# Minibinder variants against a Bacillaceae holo-[acyl-carrier-protein] synthase

The binder covered a mostly helical surface of holo-[acyl-carrier-protein] synthase from Bacillaceae, where aromatic, aliphatic and charged side chains lay alongside a short stretch of strand and a loop.

Target sequence: MKGGLHIYLIGSDIIEVDKVKESINYFGKKYLLKLYTDKEIDYCMRFYNTYAQNFAARFAVKEAVIKILNPSDYHISFRDIELEKNNDGSCNVRLHNNARILAKNKNINDFSVSLSHEEKYALATVIASVKRGD

Starting binder, 73 residues: LRELFYGKKLSPVSKLMIKTVEEGLEKGYSLKEIIKALQNIADENYPIMTDPDAIALQDLAYYAIKEKEREAQ

Here is the predicted structure of the unmutated complex.
């Protein structure tokens, strides 16, 4: 029987869409490859009118998750925090490499994410739980 | 020097990019000239640039864009 208390952590971030759009315009694919996974790039680039909003939302997710992880001396790459879009339209946070290791060491799991974006801003809110398990 | 990088330890590449934008704006260079200089720094240092350097590139380019917009008003 598990004898632990569940604690919830929250992170949020807001990003100017135009900042992301101008970086794509001026720096191109090299910028994207440094910050986003291939899956994230493939998804966002499907949207002719809103690709920058979708990229900005994922940037906000990555920042929000970093606030939850609170990495201190860990080297966390933005590509190690991935937003996955499921076929049913829901989203999951997937952690790789040092981000995954840090979350495991701190017993942070069950990431839930909500996104909102419009022409000027993208917002992400992320909630995760801390469990003590047997 | 801007507080765009609050709480971050700046790499030599990021410091060079910051100086490039500051001097370019001070000397009245065009946005196009400043962006080209940033692109050249990034291209010359690509294999050793870190994720913070890539983010710094984004922030500095955007800062230069906003400063040029402000000057035009």
């Amino acid at each position: 029987m598990k004898g632990g208390l569940h604690i919830y952590l929250i992170g949020s971030d807001i990003i100017e869409v135009d900042k992301v759009k101008e970086s794509i315009n001026y720096f191109g694919k090299k910028y994207l490859l440094k910050l986003y996974t291939d899956k994230e790039i493939d998804y966002c680039m499907r949207f002719y009118n809103t690709y920058a909003q979708n990229f900005a939302a994922r940037f906000a997710v990555k920042e929000a998750v970093i606030k939850i992880l609170n990495p201190s001396d860990y080297h966390i790459s933005f590509r190690d925090i991935e937003l996955e879009k499921n076929n049913d339209g829901s989203c999951n946070v997937r952690l790789h490499n040092n981000a995954r290791i840090l979350a495991k060491n701190k017993n942070i799991n069950d990431f839930s994410v909500s996104l909102s974006h419009e022409e000027k801003y993208a917002l992400a809110t992320v909630i995760a739980s801390v469990k003590r398990g047997d | 020097l801007r507080e765009l990088f609050y709480g971050k330890k700046l790499s030599p590449v990021s410091k060079l990019m910051i100086k490039t934008v500051e001097e370019g704006l001070e000397k009245g260079y065009s946005l196009k000239e400043i962006i080209k200089a940033l692109q050249n720094i990034a291209d010359e240092n690509y294999p050793i640039m870190t994720d913070p350097d890539a983010i710094a590139l984004q922030d500095l380019a955007y800062y230069a864009i906003k400063e040029k917009e402000r000057e035009a008003q």

All structures and outcomes reflect how a structure prediction model assessed the interface, and none was measured in a laboratory. Each mutant carried one or two replacements in the binder and was compared with the baseline, the best design up to that point.

## Binder helices 2 and 3 and their connecting loop

I35W/A54E was inferior to the starting design by the score. It put a bulky aromatic ring on helix 2 and a negative charge on helix 3. Neither design could be placed reliably on the target, so contacts did not explain the result, and the start remained the baseline.

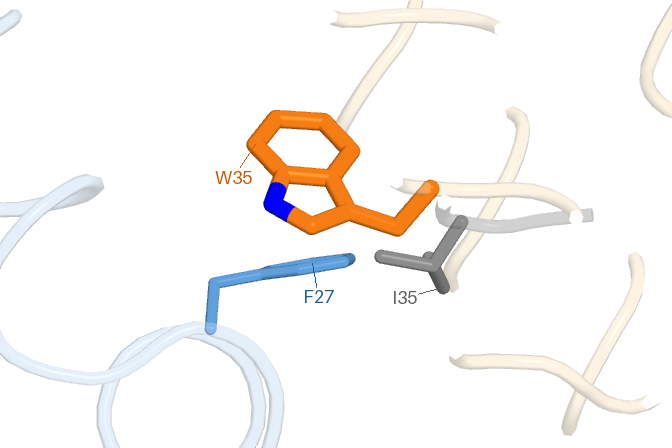
Binder I35W near target F27, with the old binder laid onto the new pose, the old side chain gray, the new one orange and the target blue. Throughout, dashed lines are the polar contacts of just the one model drawn; the text counts only contacts that most of the models share.

I65V was expected to reduce affinity. The replacement shortened a helix 3 side chain by one carbon while preserving its branching. The binding mode stayed uncertain, leaving no structural account of the loss.

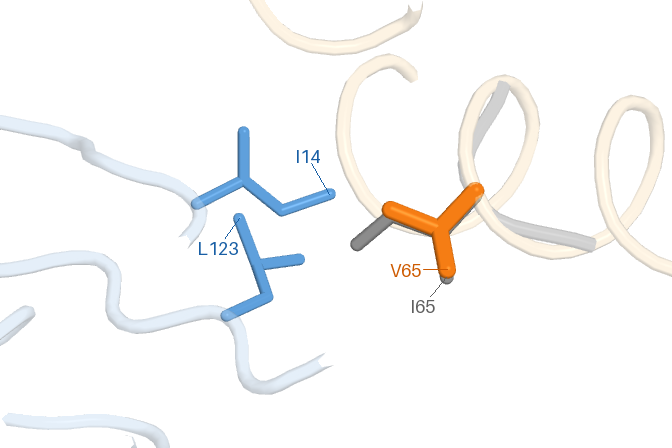
Binder I65V with target I14 and L123, the old binder superimposed on the new pose.

D43G/L57V gave a predicted loss. Glycine and valine generally suit helices less well than the residues they replaced, so helices 2 and 3 may have been weakened. Without a dependable pose, however, neither replacement could be tied to an interaction.

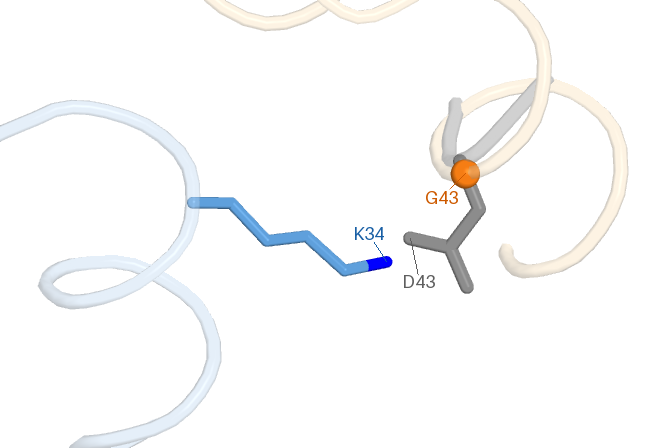
Binder D43G with target K34, the old binder laid onto the new pose.

L57Y was expected to hurt. A larger, aromatic side chain at this helix 3 position left the binder's placement unresolved. No contact accounted for the decline, and leucine was retained.

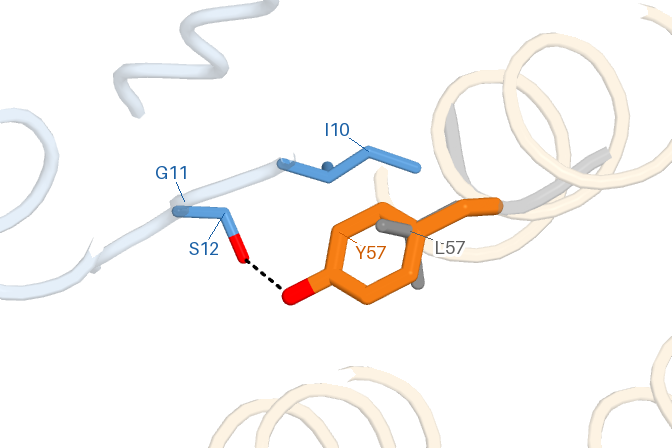
Binder L57Y with target I10, G11 and S12, the old binder overlaid on the new pose.

I35R/M49A was inferior by the score. It exchanged a hydrophobic residue on helix 2 for a long cationic one and cut a loop methionine back to a methyl group. The complex was again too uncertain to interpret, and the baseline did not change.

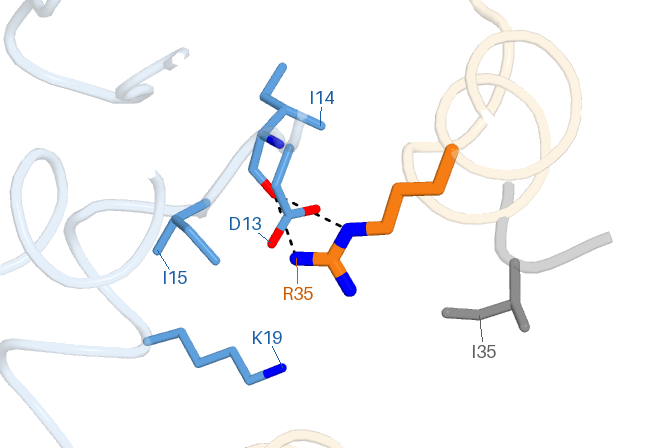
Binder I35R with target D13, I14, I15 and K19, the old binder laid onto the new pose.

## The surface around target Y31 and K19

Q58Y produced a large predicted gain and became the baseline. The binder now adopted a well-defined pose, in which Y58, on helix 3, lay against target S23, F27, Y31, L32 and L35 and hydrogen-bonded to the backbone of target Y31 and L32. Tyrosine combines a broad nonpolar ring with a polar tip, which probably let it fill this largely hydrophobic site while satisfying backbone groups. As the only replacement, it accounted for the gain in this sequence background.

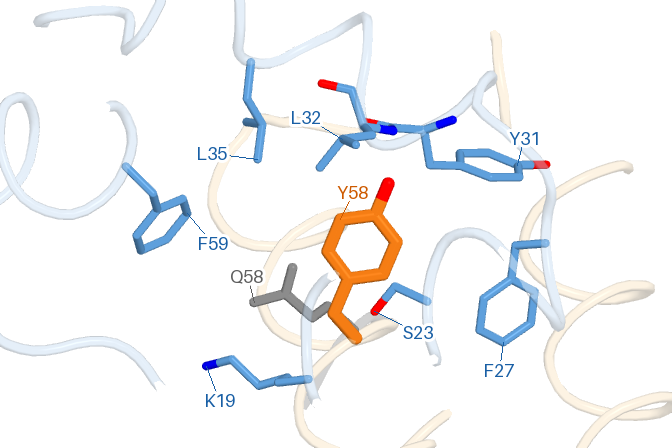
Binder Q58Y among target K19, S23, F27, Y31, L32, L35 and F59.

A42L/D43I was expected to reduce affinity sharply. In the baseline, both helix 2 residues made backbone hydrogen bonds to target Y31. Binder A42 also rested against that ring, while D43 made a further hydrogen bond to it and a salt bridge to target K30. The mutant no longer docked convincingly and was dropped. Isoleucine could not reproduce the polar interactions of a carboxylate, and leucine may have crowded the space that alanine had occupied, but the two effects were not separated.

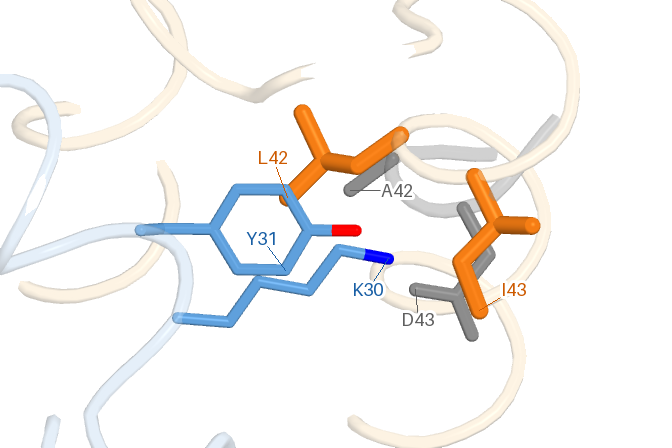
Binder A42L/D43I with target K30 and Y31, the mutant laid onto the earlier design's pose.

P52Q/Y62W was far superior by the score, and both helix 3 replacements were carried forward. Binder P52 had made no consistent contact, and Q52 only grazed target F78. Binder W62 did what Y62 had done, hydrogen-bonding to target E16 and lying across target E16, D18, K19 and E22. Elsewhere, binder A54 gained contact with target K34, binder A42 lost its backbone hydrogen bond to target Y31, and binder D51 lost contact with target L35.

These modest changes did not explain so large a gain. Removing proline may have altered the start of helix 3, or the larger ring may have covered the charged side chains more fully. The pair did not distinguish between these possibilities.

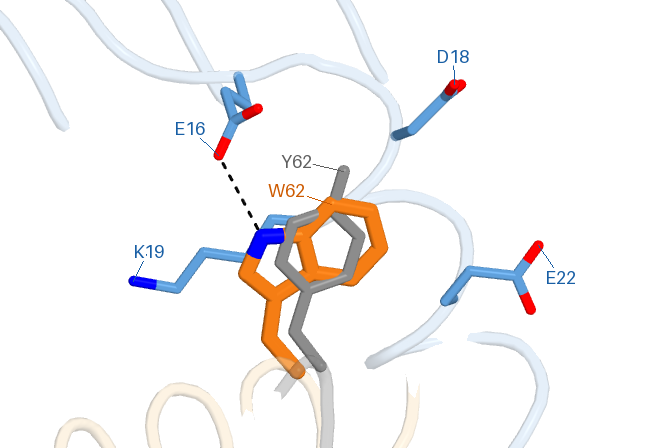
Binder Y62W against target E16, D18, K19 and E22.

A42V/Y58Q was expected to enhance affinity and became the baseline. On helix 2, V42 leaned on target K30, whereas alanine had touched target Y31. On helix 3, Y58 had been contacting target S23, F27, Y31 and L35; the restored glutamine met target K19, S23, Y31 and F59 and hydrogen-bonded to Y31. Binder M49 gained packing with target K34, as did binder D51 with target S77. Meanwhile, target Y31 lost its hydrogen bonds to binder D43 and its packing with binder Y46.

Target Y31 had thus exchanged partners on helix 2 for a hydrogen bond from helix 3. Neither replacement could be credited alone, but tyrosine at binder position 58, so useful in the starting sequence, was evidently dispensable in this one.

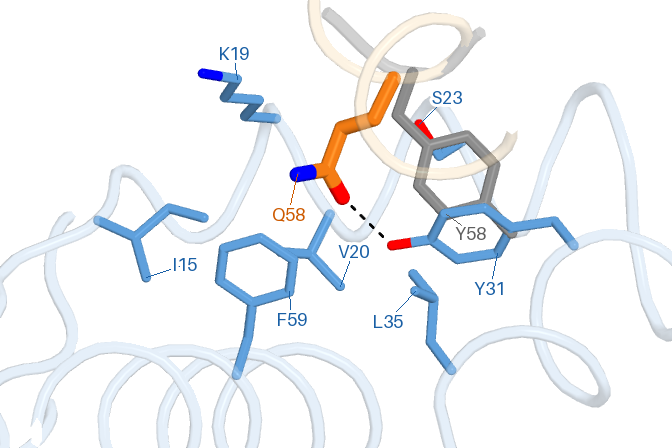
Binder Y58Q among target I15, K19, V20, S23, Y31, L35 and F59.

## The edge from target E16 to Y26

I35V/I65Y was about level with the baseline by the score and was not kept. Binder I35, on helix 2, had reached target Y26 and F27, whereas the shorter valine reached only Y26. Binder I65, on helix 3, had rested on target E22 and Y26, whereas tyrosine merely brushed Y26. A new contact between binder A61 and target Y26 may have offset the thinner packing.

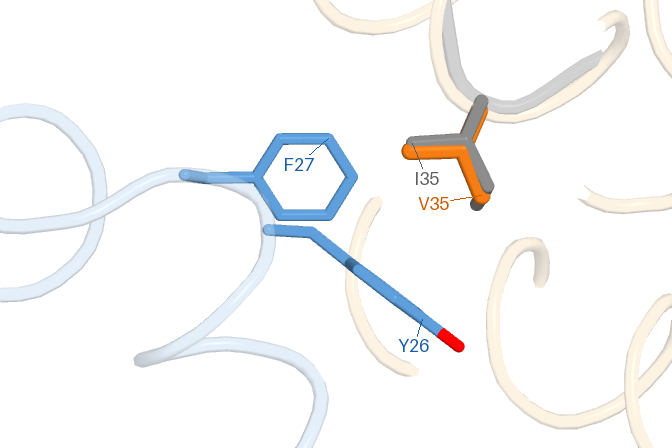
Binder I35V beside target Y26 and F27.

W62Y/E69K left predicted affinity essentially unchanged, and the baseline stood. Binder Y62 preserved the hydrogen bond to target E16 and the packing with target E16, D18 and K19, giving up only E22. Binder position 69, farther along helix 3, made no persistent contact with either charge, which probably explained why the reversal was tolerated.

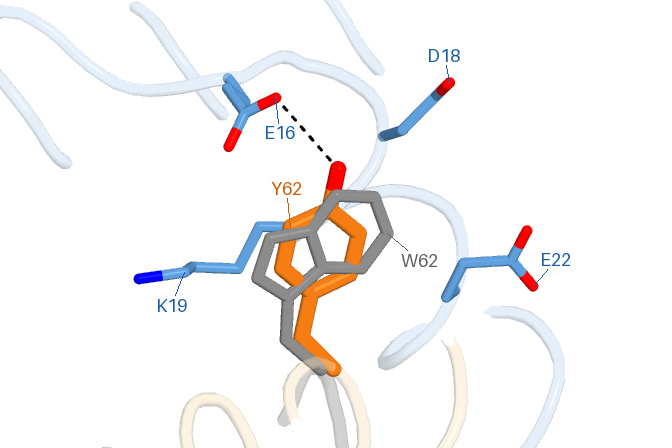
Binder W62Y with target E16, D18, K19 and E22.

D59E/W62Y was expected neither to help nor to hurt and was not adopted. On helix 3, glutamate maintained the salt bridge that D59 had made with target K19 and added packing against that lysine. Binder Y62 again kept the hydrogen bond to target E16 while losing contact with target E22. Either ring seemed adequate here, perhaps because both offer a flat face for the aliphatic parts of charged side chains and a donor for a carboxylate.

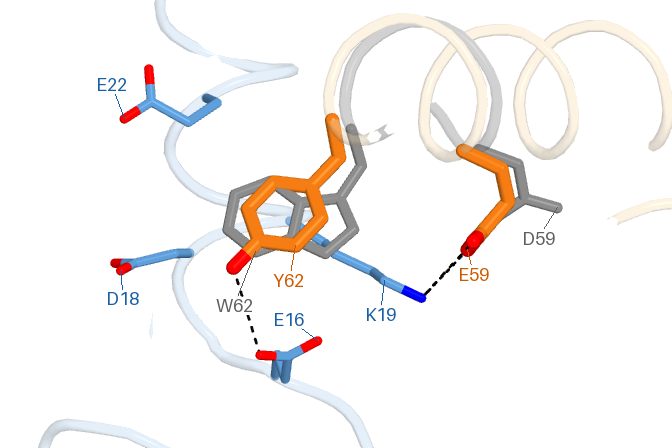
Binder D59E/W62Y with target E16, D18, K19 and E22.

## The surface around target F27 and K30

Q39F/A61I brought a large predicted loss. Binder Q39, on helix 2, had hydrogen-bonded to the backbone of target Y26 and lain against target F27, which binder A61 also touched from helix 3. The mutant had no reliable placement and was discarded. Enlarging two side chains beside the same target ring may have left it too little room, although either replacement could have been chiefly responsible.

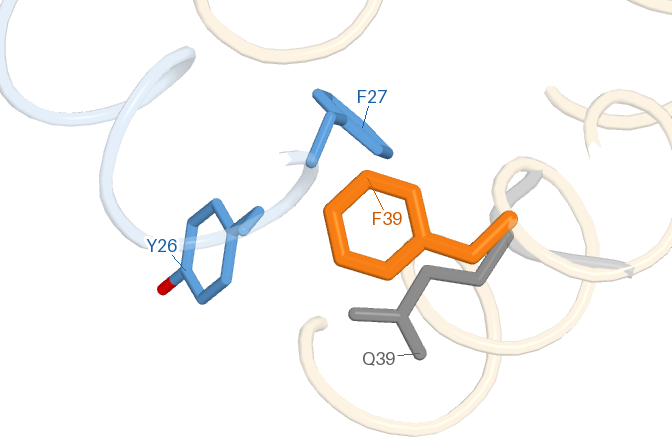
Binder Q39F with target Y26 and F27, the mutant laid onto the earlier design's pose.

Q39L/V42D was far inferior by the score and was also rejected. Binder L39 contacted target F27 and Y31 without the hydrogen bond that glutamine had made. Binder D42 found no stable partner where valine had met target K30. The pose shifted, and binder I35 lost contact with target Y26, binder L38 with target F27, and binder D43 with its salt-bridge partner, target K30.

In the new pose, binder K32 and K36 reached target Y26 and F27, respectively, and the backbone of binder I41 hydrogen-bonded to target K34. These contacts apparently did not compensate for the disturbed seating of helix 2. The cause could not be assigned to one replacement, but an acid placed near a lysine had not been enough to create a salt bridge.

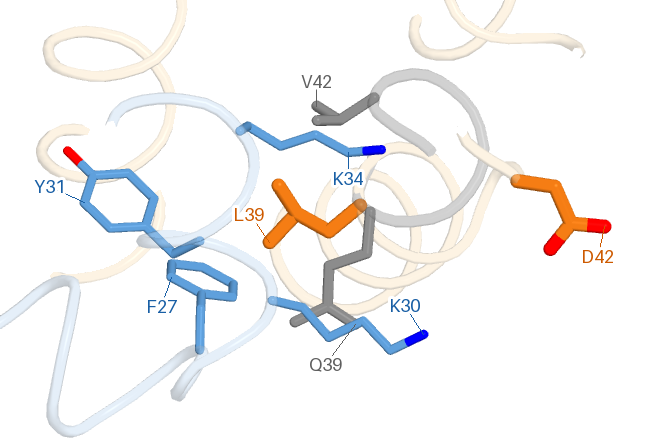
Binder Q39L/V42D with target F27, K30, Y31 and K34, the old binder laid onto the new pose.

## The patch at target F78 and the polar contacts at K19 and Y26

I55S made no appreciable difference to predicted affinity, and isoleucine was retained. Binder I55, early in helix 3, had contacted target L35, F59 and F78, whereas serine reached only F78. Binder D51 gained packing with target F78, and binder Q58 lost contact with target F59. The tolerance of a small polar residue suggested that filling this hydrophobic patch mattered less than its contacts implied.

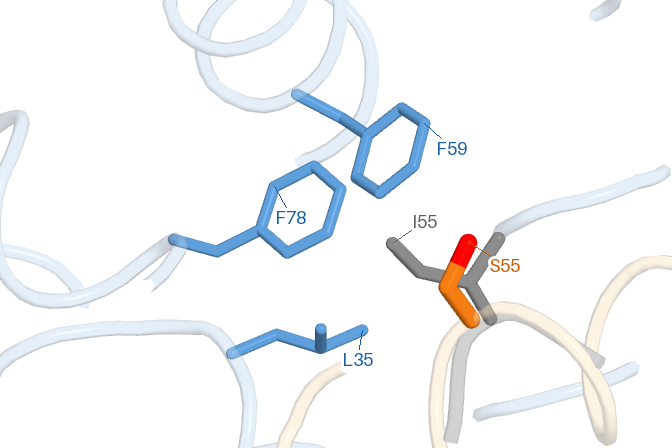
Binder I55S facing target L35, F59 and F78.

D59E alone was neutral by the score and was not carried forward. The longer side chain again kept the salt bridge to target K19 and added packing, with no evident benefit. Lysine's flexibility probably accommodated either acid. Because D59E/W62Y had also been neutral, there was little sign that its two replacements had masked each other.

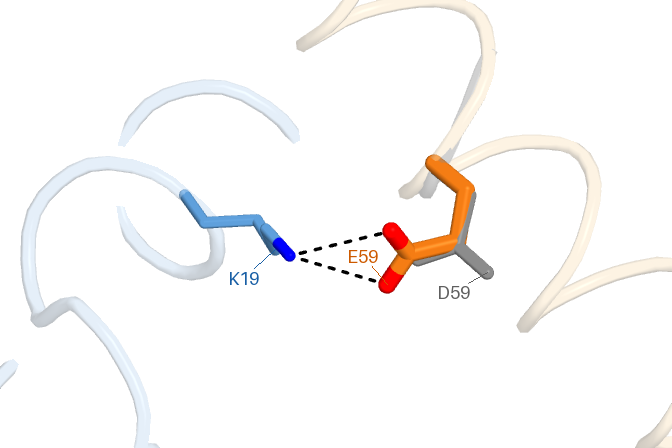
Binder D59E beside target K19.

Q39E/W62Y gave neither a predicted gain nor a predicted loss, leaving the baseline in place. Binder E39 stayed against target F27 but lost the hydrogen bond to the target Y26 backbone. Binder Y62 again bonded to target E16 without reaching target E22. The hydrogen bond from position 39 therefore appeared dispensable. The earlier losses involving F39 and L39 more likely reflected their shape or hydrophobicity, or the replacements that accompanied them.

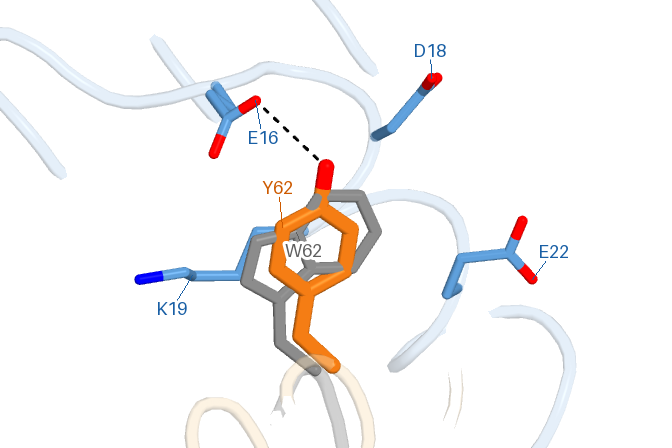
Binder W62Y against target E16, D18, K19 and E22.

## The interface as a whole

The best design was A42V/P52Q/Y62W, with position 58 back at its original glutamine. It was far superior to the start by the score, and its interface was predicted with confidence.

Final binder: LRELFYGKKLSPVSKLMIKTVEEGLEKGYSLKEIIKALQNIVDENYPIMTDQDAIALQDLAWYAIKEKEREAQ

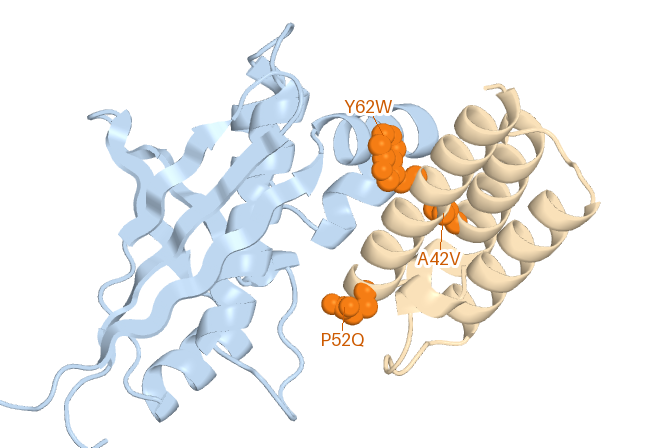
The final complex, with the target pale blue, the binder pale orange and the side chains that differ from the start as orange spheres.

The predictions favored a binder that enclosed target Y26 and F27 between two helices, using aliphatic residues at binder positions 35, 38, 57 and 65, a small alanine at 61, and glutamine or glutamate at 39. Target K30 was matched by a compact valine at binder position 42 and an aspartate at 43. Binder Y46, M49 and A54 lay around target K34, and binder D51 hydrogen-bonded to target H75 and the backbone of target F78.

On helix 3, the favored designs had a residue at 58 able both to pack and to hydrogen-bond near target Y31, with the choice of tyrosine or glutamine depending on the surrounding sequence. Either acid served at 59, opposite target K19, and either tryptophan or tyrosine served at 62, opposite target E16. Glutamine at 52 belonged to a strongly favored pair despite making almost no contact, while positions 55 and 69 tolerated the changes tried.

The predictions most strongly disfavored larger hydrophobic residues at binder positions 42 and 43 together or at 39 and 61 together, and leucine at 39 combined with aspartate at 42. Although these losses came from paired replacements, all pointed toward preserving the close fit around target F27 and K30.